Side-chain swaps in a nanobody designed against a Prunus PB1 domain-containing protein

Target, a PB1 domain-containing protein from Prunus: MSRLTILISYGGSWVHSTYTNGKTKGVLVPEKITLEELRNKVYDITNLDPNKYEITMKVIYDSTKNAWPVDIVDDDDVKFFITESILSSYKIPLCITLKQRQSNQQATIDFRQLPMSVDPNYLGEEEL

Starting nanobody, numbered sequentially along the chain: QVQLVESGGGSVQAGGSLRLSCAASGSISSLVNVGWYRQAPGKQRELVAAIFFRGTAYYADFVKGRFTISRDNAKNTVYLQMNSLKPEDTAVYYCKAKSGAYSGDQPSEKYWGQGTQVTVSS

A model of the two together, with the target as the first chain:
Amino acid sequence: MSRLTILISYGGSWVHSTYTNGKTKGVLVPEKITLEELRNKVYDITNLDPNKYEITMKVIYDSTKNAWPVDIVDDDDVKFFITESILSSYKIPLCITLKQRQSNQQATIDFRQLPMSVDPNYLGEEEL
Amino acid sequence: QVQLVESGGGSVQAGGSLRLSCAASGSISSLVNVGWYRQAPGKQRELVAAIFFRGTAYYADFVKGRFTISRDNAKNTVYLQMNSLKPEDTAVYYCKAKSGAYSGDQPSEKYWGQGTQVTVSS
Repeated sequence: MSRLTILISYGGSWVHSTYTNGKTKGVLVPEKITLEELRNKVYDITNLDPNKYEITMKVIYDSTKNAWPVDIVDDDDVKFFITESILSSYKIPLCITLKQRQSNQQATIDFRQLPMSVDPNYLGEEEL
Repeated sequence: QVQLVESGGGSVQAGGSLRLSCAASGSISSLVNVGWYRQAPGKQRELVAAIFFRGTAYYADFVKGRFTISRDNAKNTVYLQMNSLKPEDTAVYYCKAKSGAYSGDQPSEKYWGQGTQVTVSS
């Protein structure tokens, strides 16, 4: 089973196109890791409760000043990230931000924060 | 606003070649996860080939060296050169791309082209 080390940067935040104030940890993952497995790995290394926190995963593939962060939200995105990480001469950090789920008495449902887990048809289909 | 326009489809006999083009209205160098998908009647859409940001390519196993994906950033275009075509390659071919967000706290955008028909007869 082929594995690689990826960098996971967490505890920071985005200022424009720069991820700042994070910690970075090297993590050994399978090359065929799925989105769900990757998300679970992130929760494990950050010691976050998935019922209390939602995570967002982003990467910047180009180190130039015109590069913009890209979401990792499906298995295709993960495959691209893994493959680019194998081929790159430097390790591209997977940058984590989190949002506390509304855990107090009135939880607010914001469907823009988490895509619904539905049919993987990507041609303009969205569910609330 | 990025638009993706596919061209280069058509009809060929088995063993023939076609070159598909995906022209982007925005800068192609800012697009990532650029790839070609295909959908035959009654089948699910499947990834054919992808070109990564640094120019390296991924190919589905069924391609078996017959197709080549490339990008030309000066023309804002991604190409799929299809050689040794088989009737099984008959499908509508779609270009897909993803762009990053201006700010890291904004979601990324996903774009699909309209598709171009490829028909390979025996």

All structures were generated by a model, and all effects on binding were predicted by scoring those structures, not measured.

The first mutant changed Asp105 to Ile in the nanobody's CDR3 and ranked about level with the starting design. Both side chains only grazed the target's Trp14, so the hydrophobic residue found no new surface to cover. Elsewhere, binder Arg54 lost its salt bridge to target Glu84. The starting design remained the current lead.

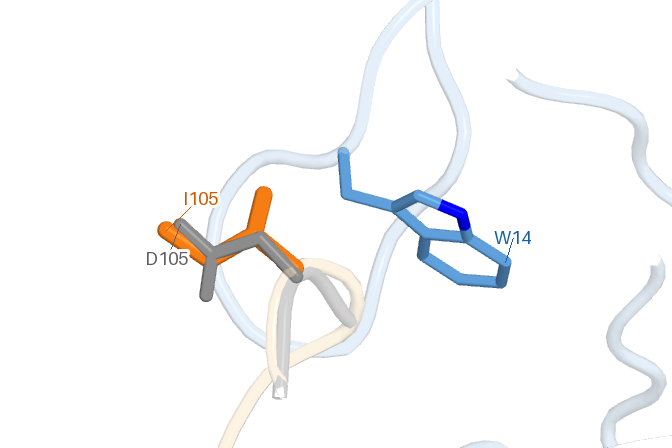
Asp105 to Ile beside target Trp14, with the old side chain in gray, the new one in orange and the target in blue. Only one of the repeated predictions is pictured each time, with dashes for its possible hydrogen bonds; the text goes by what most predictions agree on, which may be fewer bonds.

Phe53 to Arg and Tyr58 to His in CDR2, combined with Ala101 to Pro and Ser103 to Asn in CDR3, underperformed in silico. The mutant could not be placed reliably on the target. In the current lead, Phe53 lay against target Asp62, and Ala101 formed a backbone hydrogen bond with target Pro69. Proline lacks an amide hydrogen and may have disrupted that pairing, although no swap was tested alone.

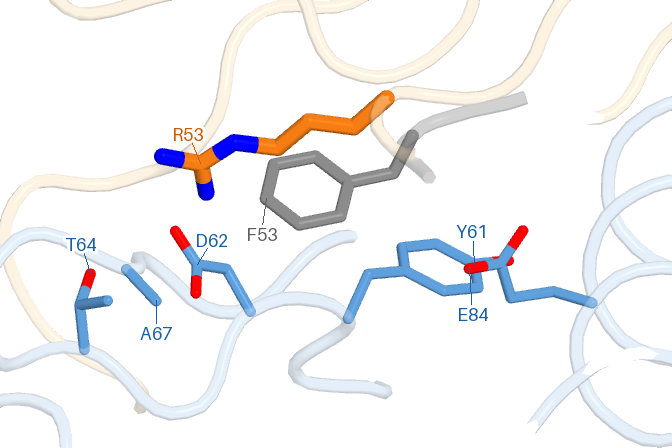
Phe53 to Arg, with the mutant overlaid on the earlier pose, near target Tyr61, Asp62, Thr64, Ala67 and Glu84.

Lys98 to Arg with Gln106 to Glu, both in CDR3, ranked higher and became the current lead. Like lysine, Arg98 rested on target Val70, hydrogen-bonded to the Asp71 backbone and formed a salt bridge with Asp77. Glu106 kept the backbone hydrogen bond to target Lys58, where a negative charge may be welcome. Binder Ser103 gained packing and a hydrogen bond with target His16. Neither swap could be credited separately.

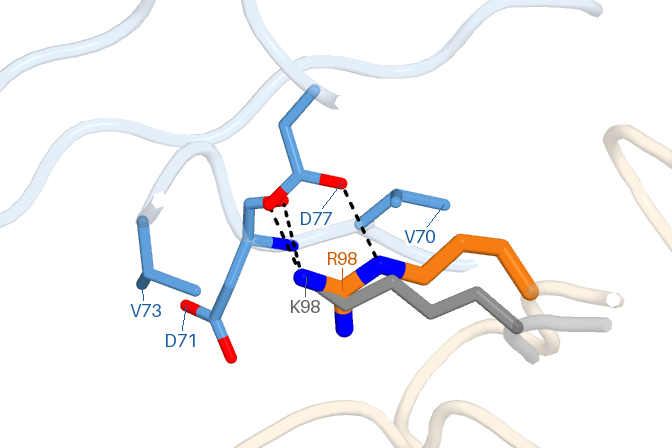
Lys98 to Arg among target Val70, Asp71, Val73 and Asp77.

Arg98 to Phe was inferior by the score. The ring packed against target Tyr61, Val70 and Phe80, but could replace neither the Asp77 salt bridge nor the hydrogen bond to Asp71. The pose shifted, and binder Val32 and Ala101 lost their contacts with the target's strands. Position 98 thus appeared to need a charged hydrogen-bond donor more than extra hydrophobic surface.

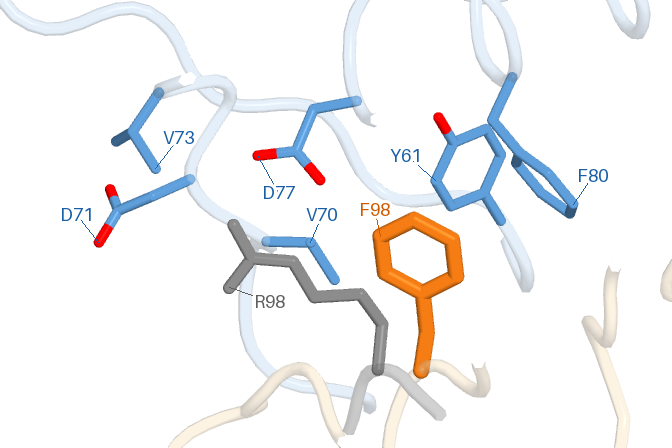
Arg98 to Phe with target Tyr61, Val70, Asp71, Val73, Asp77 and Phe80.

A CDR3 mutant carrying Arg98 to Asn, Tyr102 to Phe, Gly104 to Gln and Glu106 to Gln was expected to reduce affinity. The short, neutral Asn98 hardly reached target Val70 and Asp77, and Phe102 loosened from Trp68. Gln104 hydrogen-bonded to the target's Trp14 backbone in place of glycine's bonds to His16 and Lys58, while Gln106 made no lasting contact. A new salt bridge from binder Lys110 to target Asp77 evidently did not compensate.

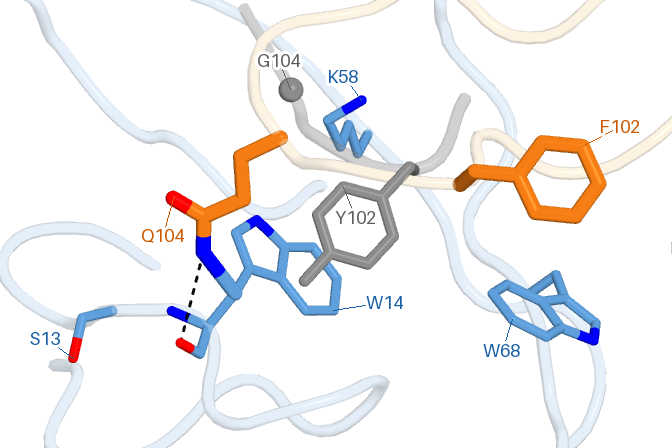
Gly104 to Gln and Tyr102 to Phe, with the old binder overlaid on the new pose, near target Ser13, Trp14, Lys58 and Trp68.

Ala101 to Tyr ranked lower than the current lead. The backbone hydrogen bond to target Pro69 survived, but the ring added no packing. Binder Arg98 lost its hydrogen bond to target Asp71, and binder Ser103 let go of His16, suggesting that the bulk had unsettled the rest of CDR3.

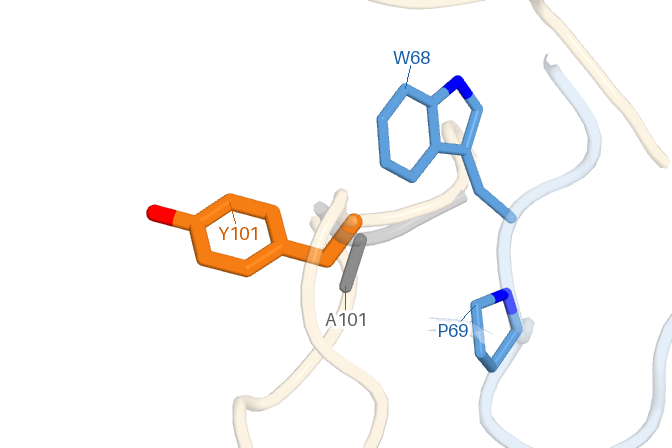
Ala101 to Tyr beside target Trp68 and Pro69.

Ser30 to Val, in CDR1, outperformed the current lead in silico and replaced it. Serine had only brushed target Asn66 and Trp68, whereas valine packed against Trp68, a plausible benefit of setting a nonpolar branch beside an indole ring. Binder Asn33 and Tyr37 gained hydrogen bonds to target Tyr61 and Asp76, respectively, although binder Arg98 lost its bond to Asp71.

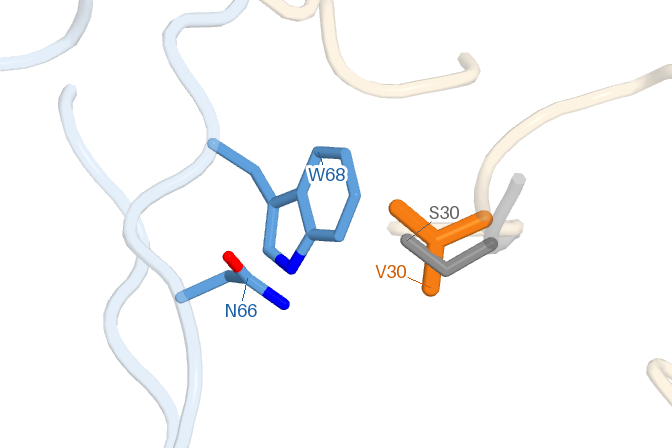
Ser30 to Val next to target Asn66 and Trp68.

Val30 to Ser, Arg54 to Thr, Tyr102 to Ala and Gly104 to Ala together ranked far lower. Binder positions 30 and 102 both gave up their packing against target Trp68, and Thr54 made no stable contact. Ala104 leaned on target Trp14 but lacked glycine's backbone hydrogen bonds to His16 and Lys58. Uncovering Trp68 and disturbing the CDR3 backbone were both plausible causes.

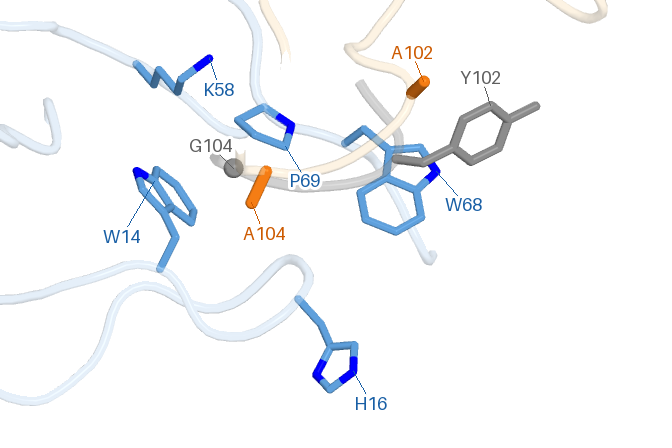
Gly104 to Ala and Tyr102 to Ala with target Trp14, His16, Lys58, Trp68 and Pro69.

The combination of Val30 to Ser, Asn33 to His, Arg54 to Ser and Thr56 to Leu was superior by the score and was carried forward. His33, in CDR1, traded a hydrogen bond to target Tyr61 for packing against both Tyr61 and Phe80. In CDR2, Arg54 had been making only glancing contacts, whereas Ser54 hydrogen-bonded to target Glu84. Leu56 kept the contact with target Leu87. Ser30 now packed against target Trp68, so valine was not essential there. This mutant alone could not apportion the gain.

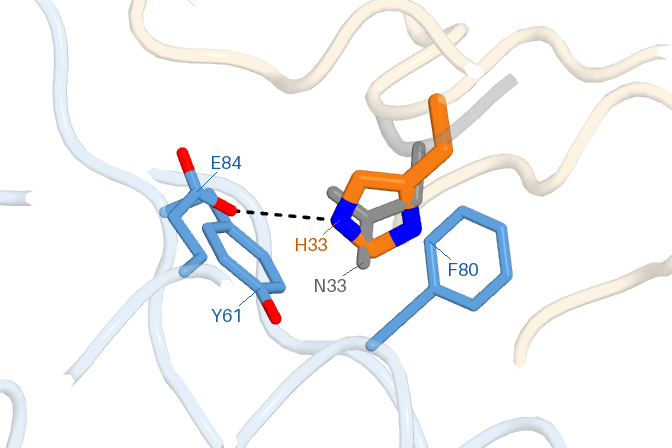
Asn33 to His near target Tyr61, Phe80 and Glu84.

Ala57 to Arg, in CDR2, was expected to enhance affinity and became the current lead. Both residues merely skirted target Leu87, so direct contacts did not explain the result. Nearby packing was rearranged: binder Phe52 moved from target Leu87 to Tyr61, binder Leu56 gained Glu84, and binder Phe53 left Tyr61 and Asp62.

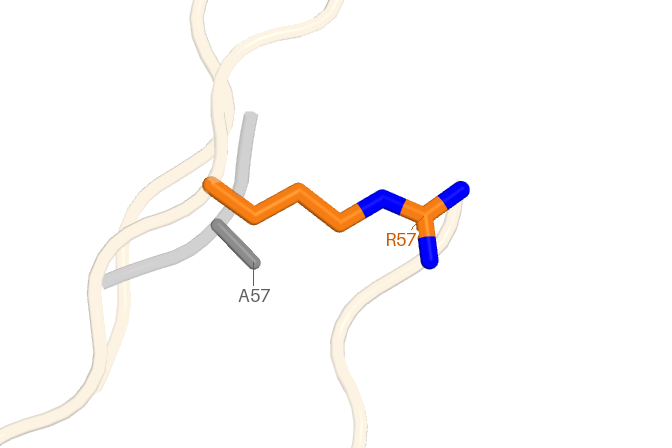
Ala57 to Arg, with no target residue close enough to be drawn.

His33 to Phe, Phe52 to Asp, Asp105 to Val and Ser108 to Met underperformed by a wide margin in silico, and no dependable binding pose emerged. Phe52 had covered target Tyr61, Phe80, Thr83 and Glu84, so aspartate would remove a broad nonpolar contact and bring like charges together. Methionine could not reproduce the hydroxyl bonding of Ser108 to target Asp71. Either might have contributed, as might the other swaps.

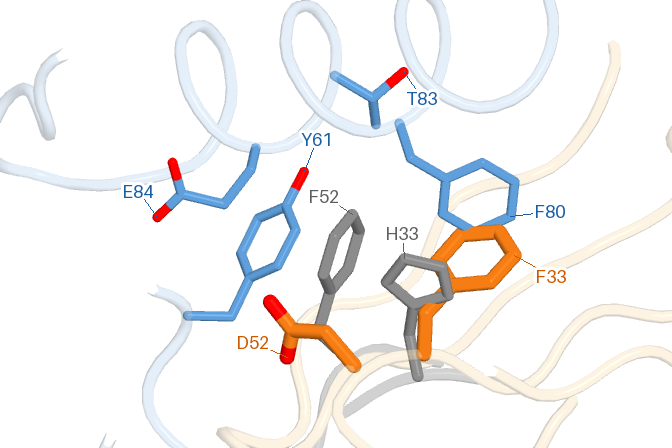
Phe52 to Asp and His33 to Phe, with the mutant overlaid on the earlier pose, near target Tyr61, Phe80, Thr83 and Glu84.

Ser103 to Val was essentially neutral by the score and was not kept. Serine had packed against target His16 and hydrogen-bonded to its backbone, while valine packed against Trp14 and Pro69 instead. Binder Gly104 and Glu106 also lost their backbone hydrogen bonds to the target. The new nonpolar contacts may have roughly offset the polar losses.

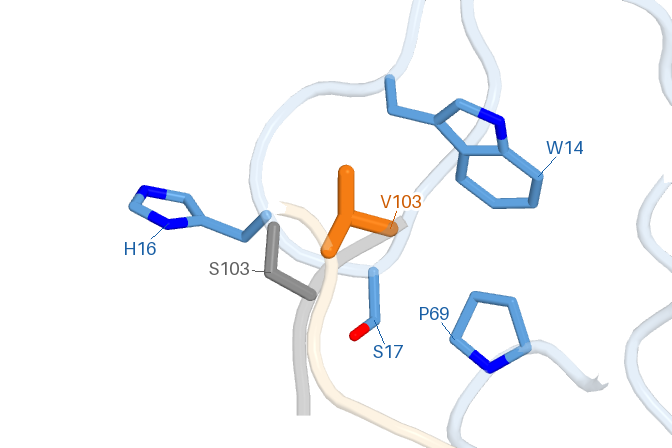
Ser103 to Val among target Trp14, His16, Ser17 and Pro69.

With Lys110 changed to Asn in CDR3, the nanobody ranked lower. Lysine had formed salt bridges with target Asp74 and Asp77, whereas the shorter, uncharged asparagine had no persistent partner. Binder His33 and Phe52 also lost some packing. As at position 98, the result suggested that this acidic patch favored a long, positively charged side chain.

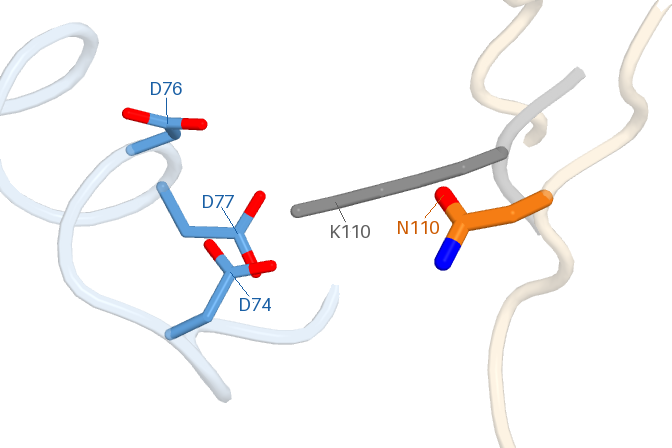
Lys110 to Asn facing target Asp74, Asp76 and Asp77.

Ser30 to Asp, Phe52 to Met, Ser99 to Asp and Pro107 to Gly were together expected to reduce affinity sharply. Asp30 lost touch with target Trp68, and Met52 retained Phe80, Thr83 and Glu84 but not Tyr61. Binder positions 99 and 107 stayed peripheral, while the salt bridge from binder Lys96 to target Asp76 disappeared. Added negative charge near an acidic surface and a more flexible CDR3 may have compounded the packing losses.

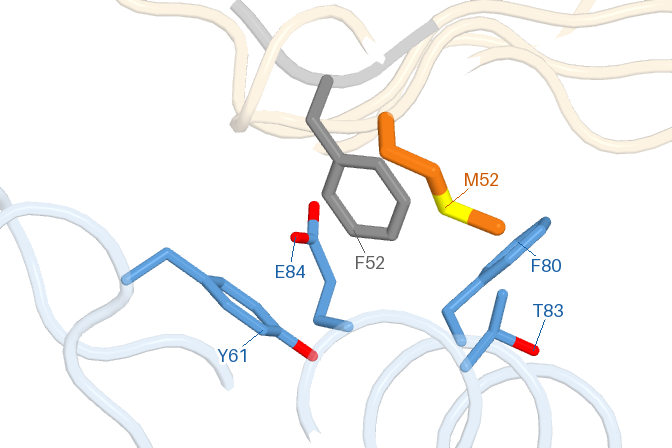
Phe52 to Met with target Tyr61, Phe80, Thr83 and Glu84.

Reverting His33 to Asn was markedly inferior by the score. Asparagine still packed against target Tyr61 and Phe80, so its own contacts explained little. However, binder Phe52 lost Tyr61, binder Leu56 lost Glu84, and binder Tyr37 lost its hydrogen bond to Asp76. This single swap showed that histidine mattered in this background, perhaps because its flat ring fitted better among the aromatic residues and steadied its neighbors.

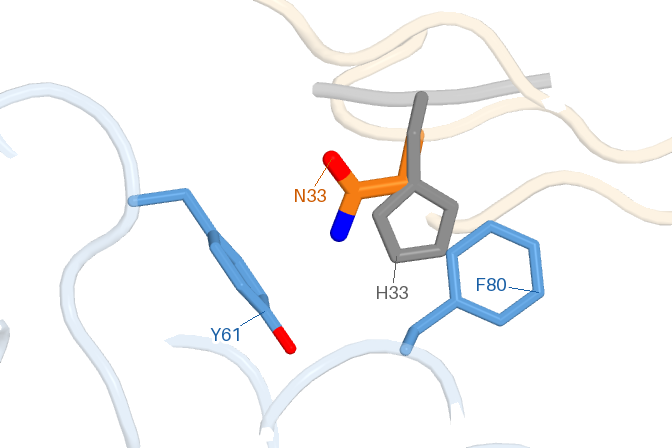
His33 to Asn beside target Tyr61 and Phe80.

Gly100 to Tyr, in CDR3, ranked far below the current lead. Glycine had lain lightly over target Trp68, Pro69 and Val70, and tyrosine packed against Trp68 and Val70. Yet binder Ser30 lost Trp68, and binder Phe52 and Leu56 lost Tyr61 and Glu84, respectively. The ring may have wedged the other loops away, or the turn may have needed glycine's backbone freedom.

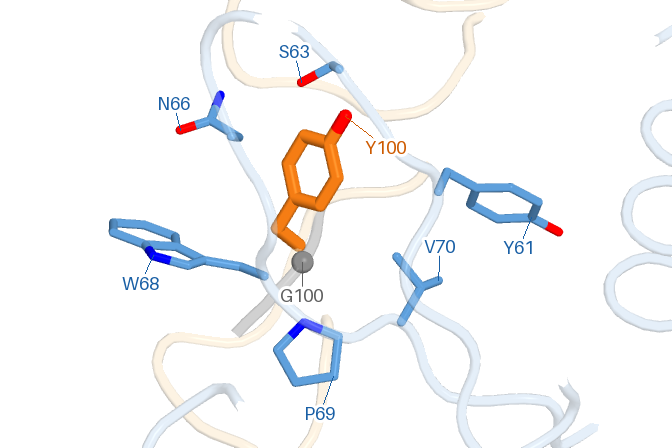
Gly100 to Tyr near target Tyr61, Ser63, Asn66, Trp68, Pro69 and Val70.

The best design overall was the lead established by Ala57 to Arg, which also carried Asn33 to His, Arg54 to Ser, Thr56 to Leu, Lys98 to Arg and Gln106 to Glu. It ranked far higher than the starting nanobody, and its interface was predicted with confidence.

Final nanobody: QVQLVESGGGSVQAGGSLRLSCAASGSISSLVHVGWYRQAPGKQRELVAAIFFSGLRYYADFVKGRFTISRDNAKNTVYLQMNSLKPEDTAVYYCKARSGAYSGDEPSEKYWGQGTQVTVSS

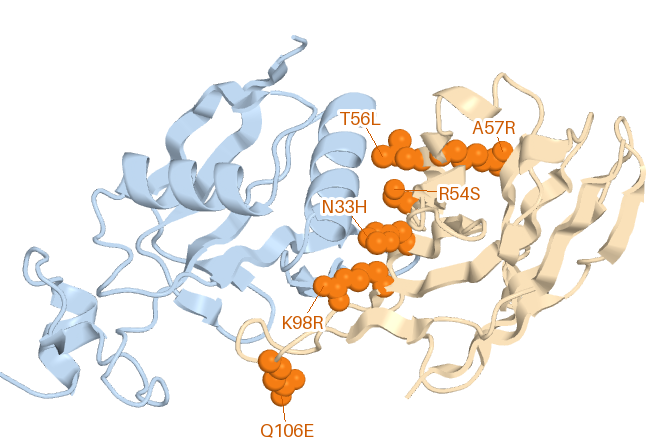
The final complex, with the target in pale blue, the binder in pale orange and side chains that differ from the start as orange spheres.

Overall, the predictions favored covering the target's Tyr61 and Phe80 with rings, namely binder His33 and Phe52, supported by Val32 and by Leu56 against target Leu87. They also favored long basic side chains facing target Asp74, Asp76 and Asp77, supplied by binder Lys96, Arg98 and Lys110. Arg57 was preferred to alanine for no clear structural reason. Target Trp68 was best kept covered by binder Tyr102 and by serine or valine at position 30.

In CDR3, the predictions favored small residues at positions 100 and 101. The best design also retained Gly104, bonded through its backbone to target His16 and Lys58, and Ser108, bonded to Asp71, although these were changed only in combination. Positions 103 and 105 tolerated hydrophobic swaps without gain. The changes to avoid, by these predictions, were neutralizing position 98 or 110, replacing His33 with asparagine, and putting bulky rings at position 100 or 101, since even a side chain that gained contacts could cost others across the interface.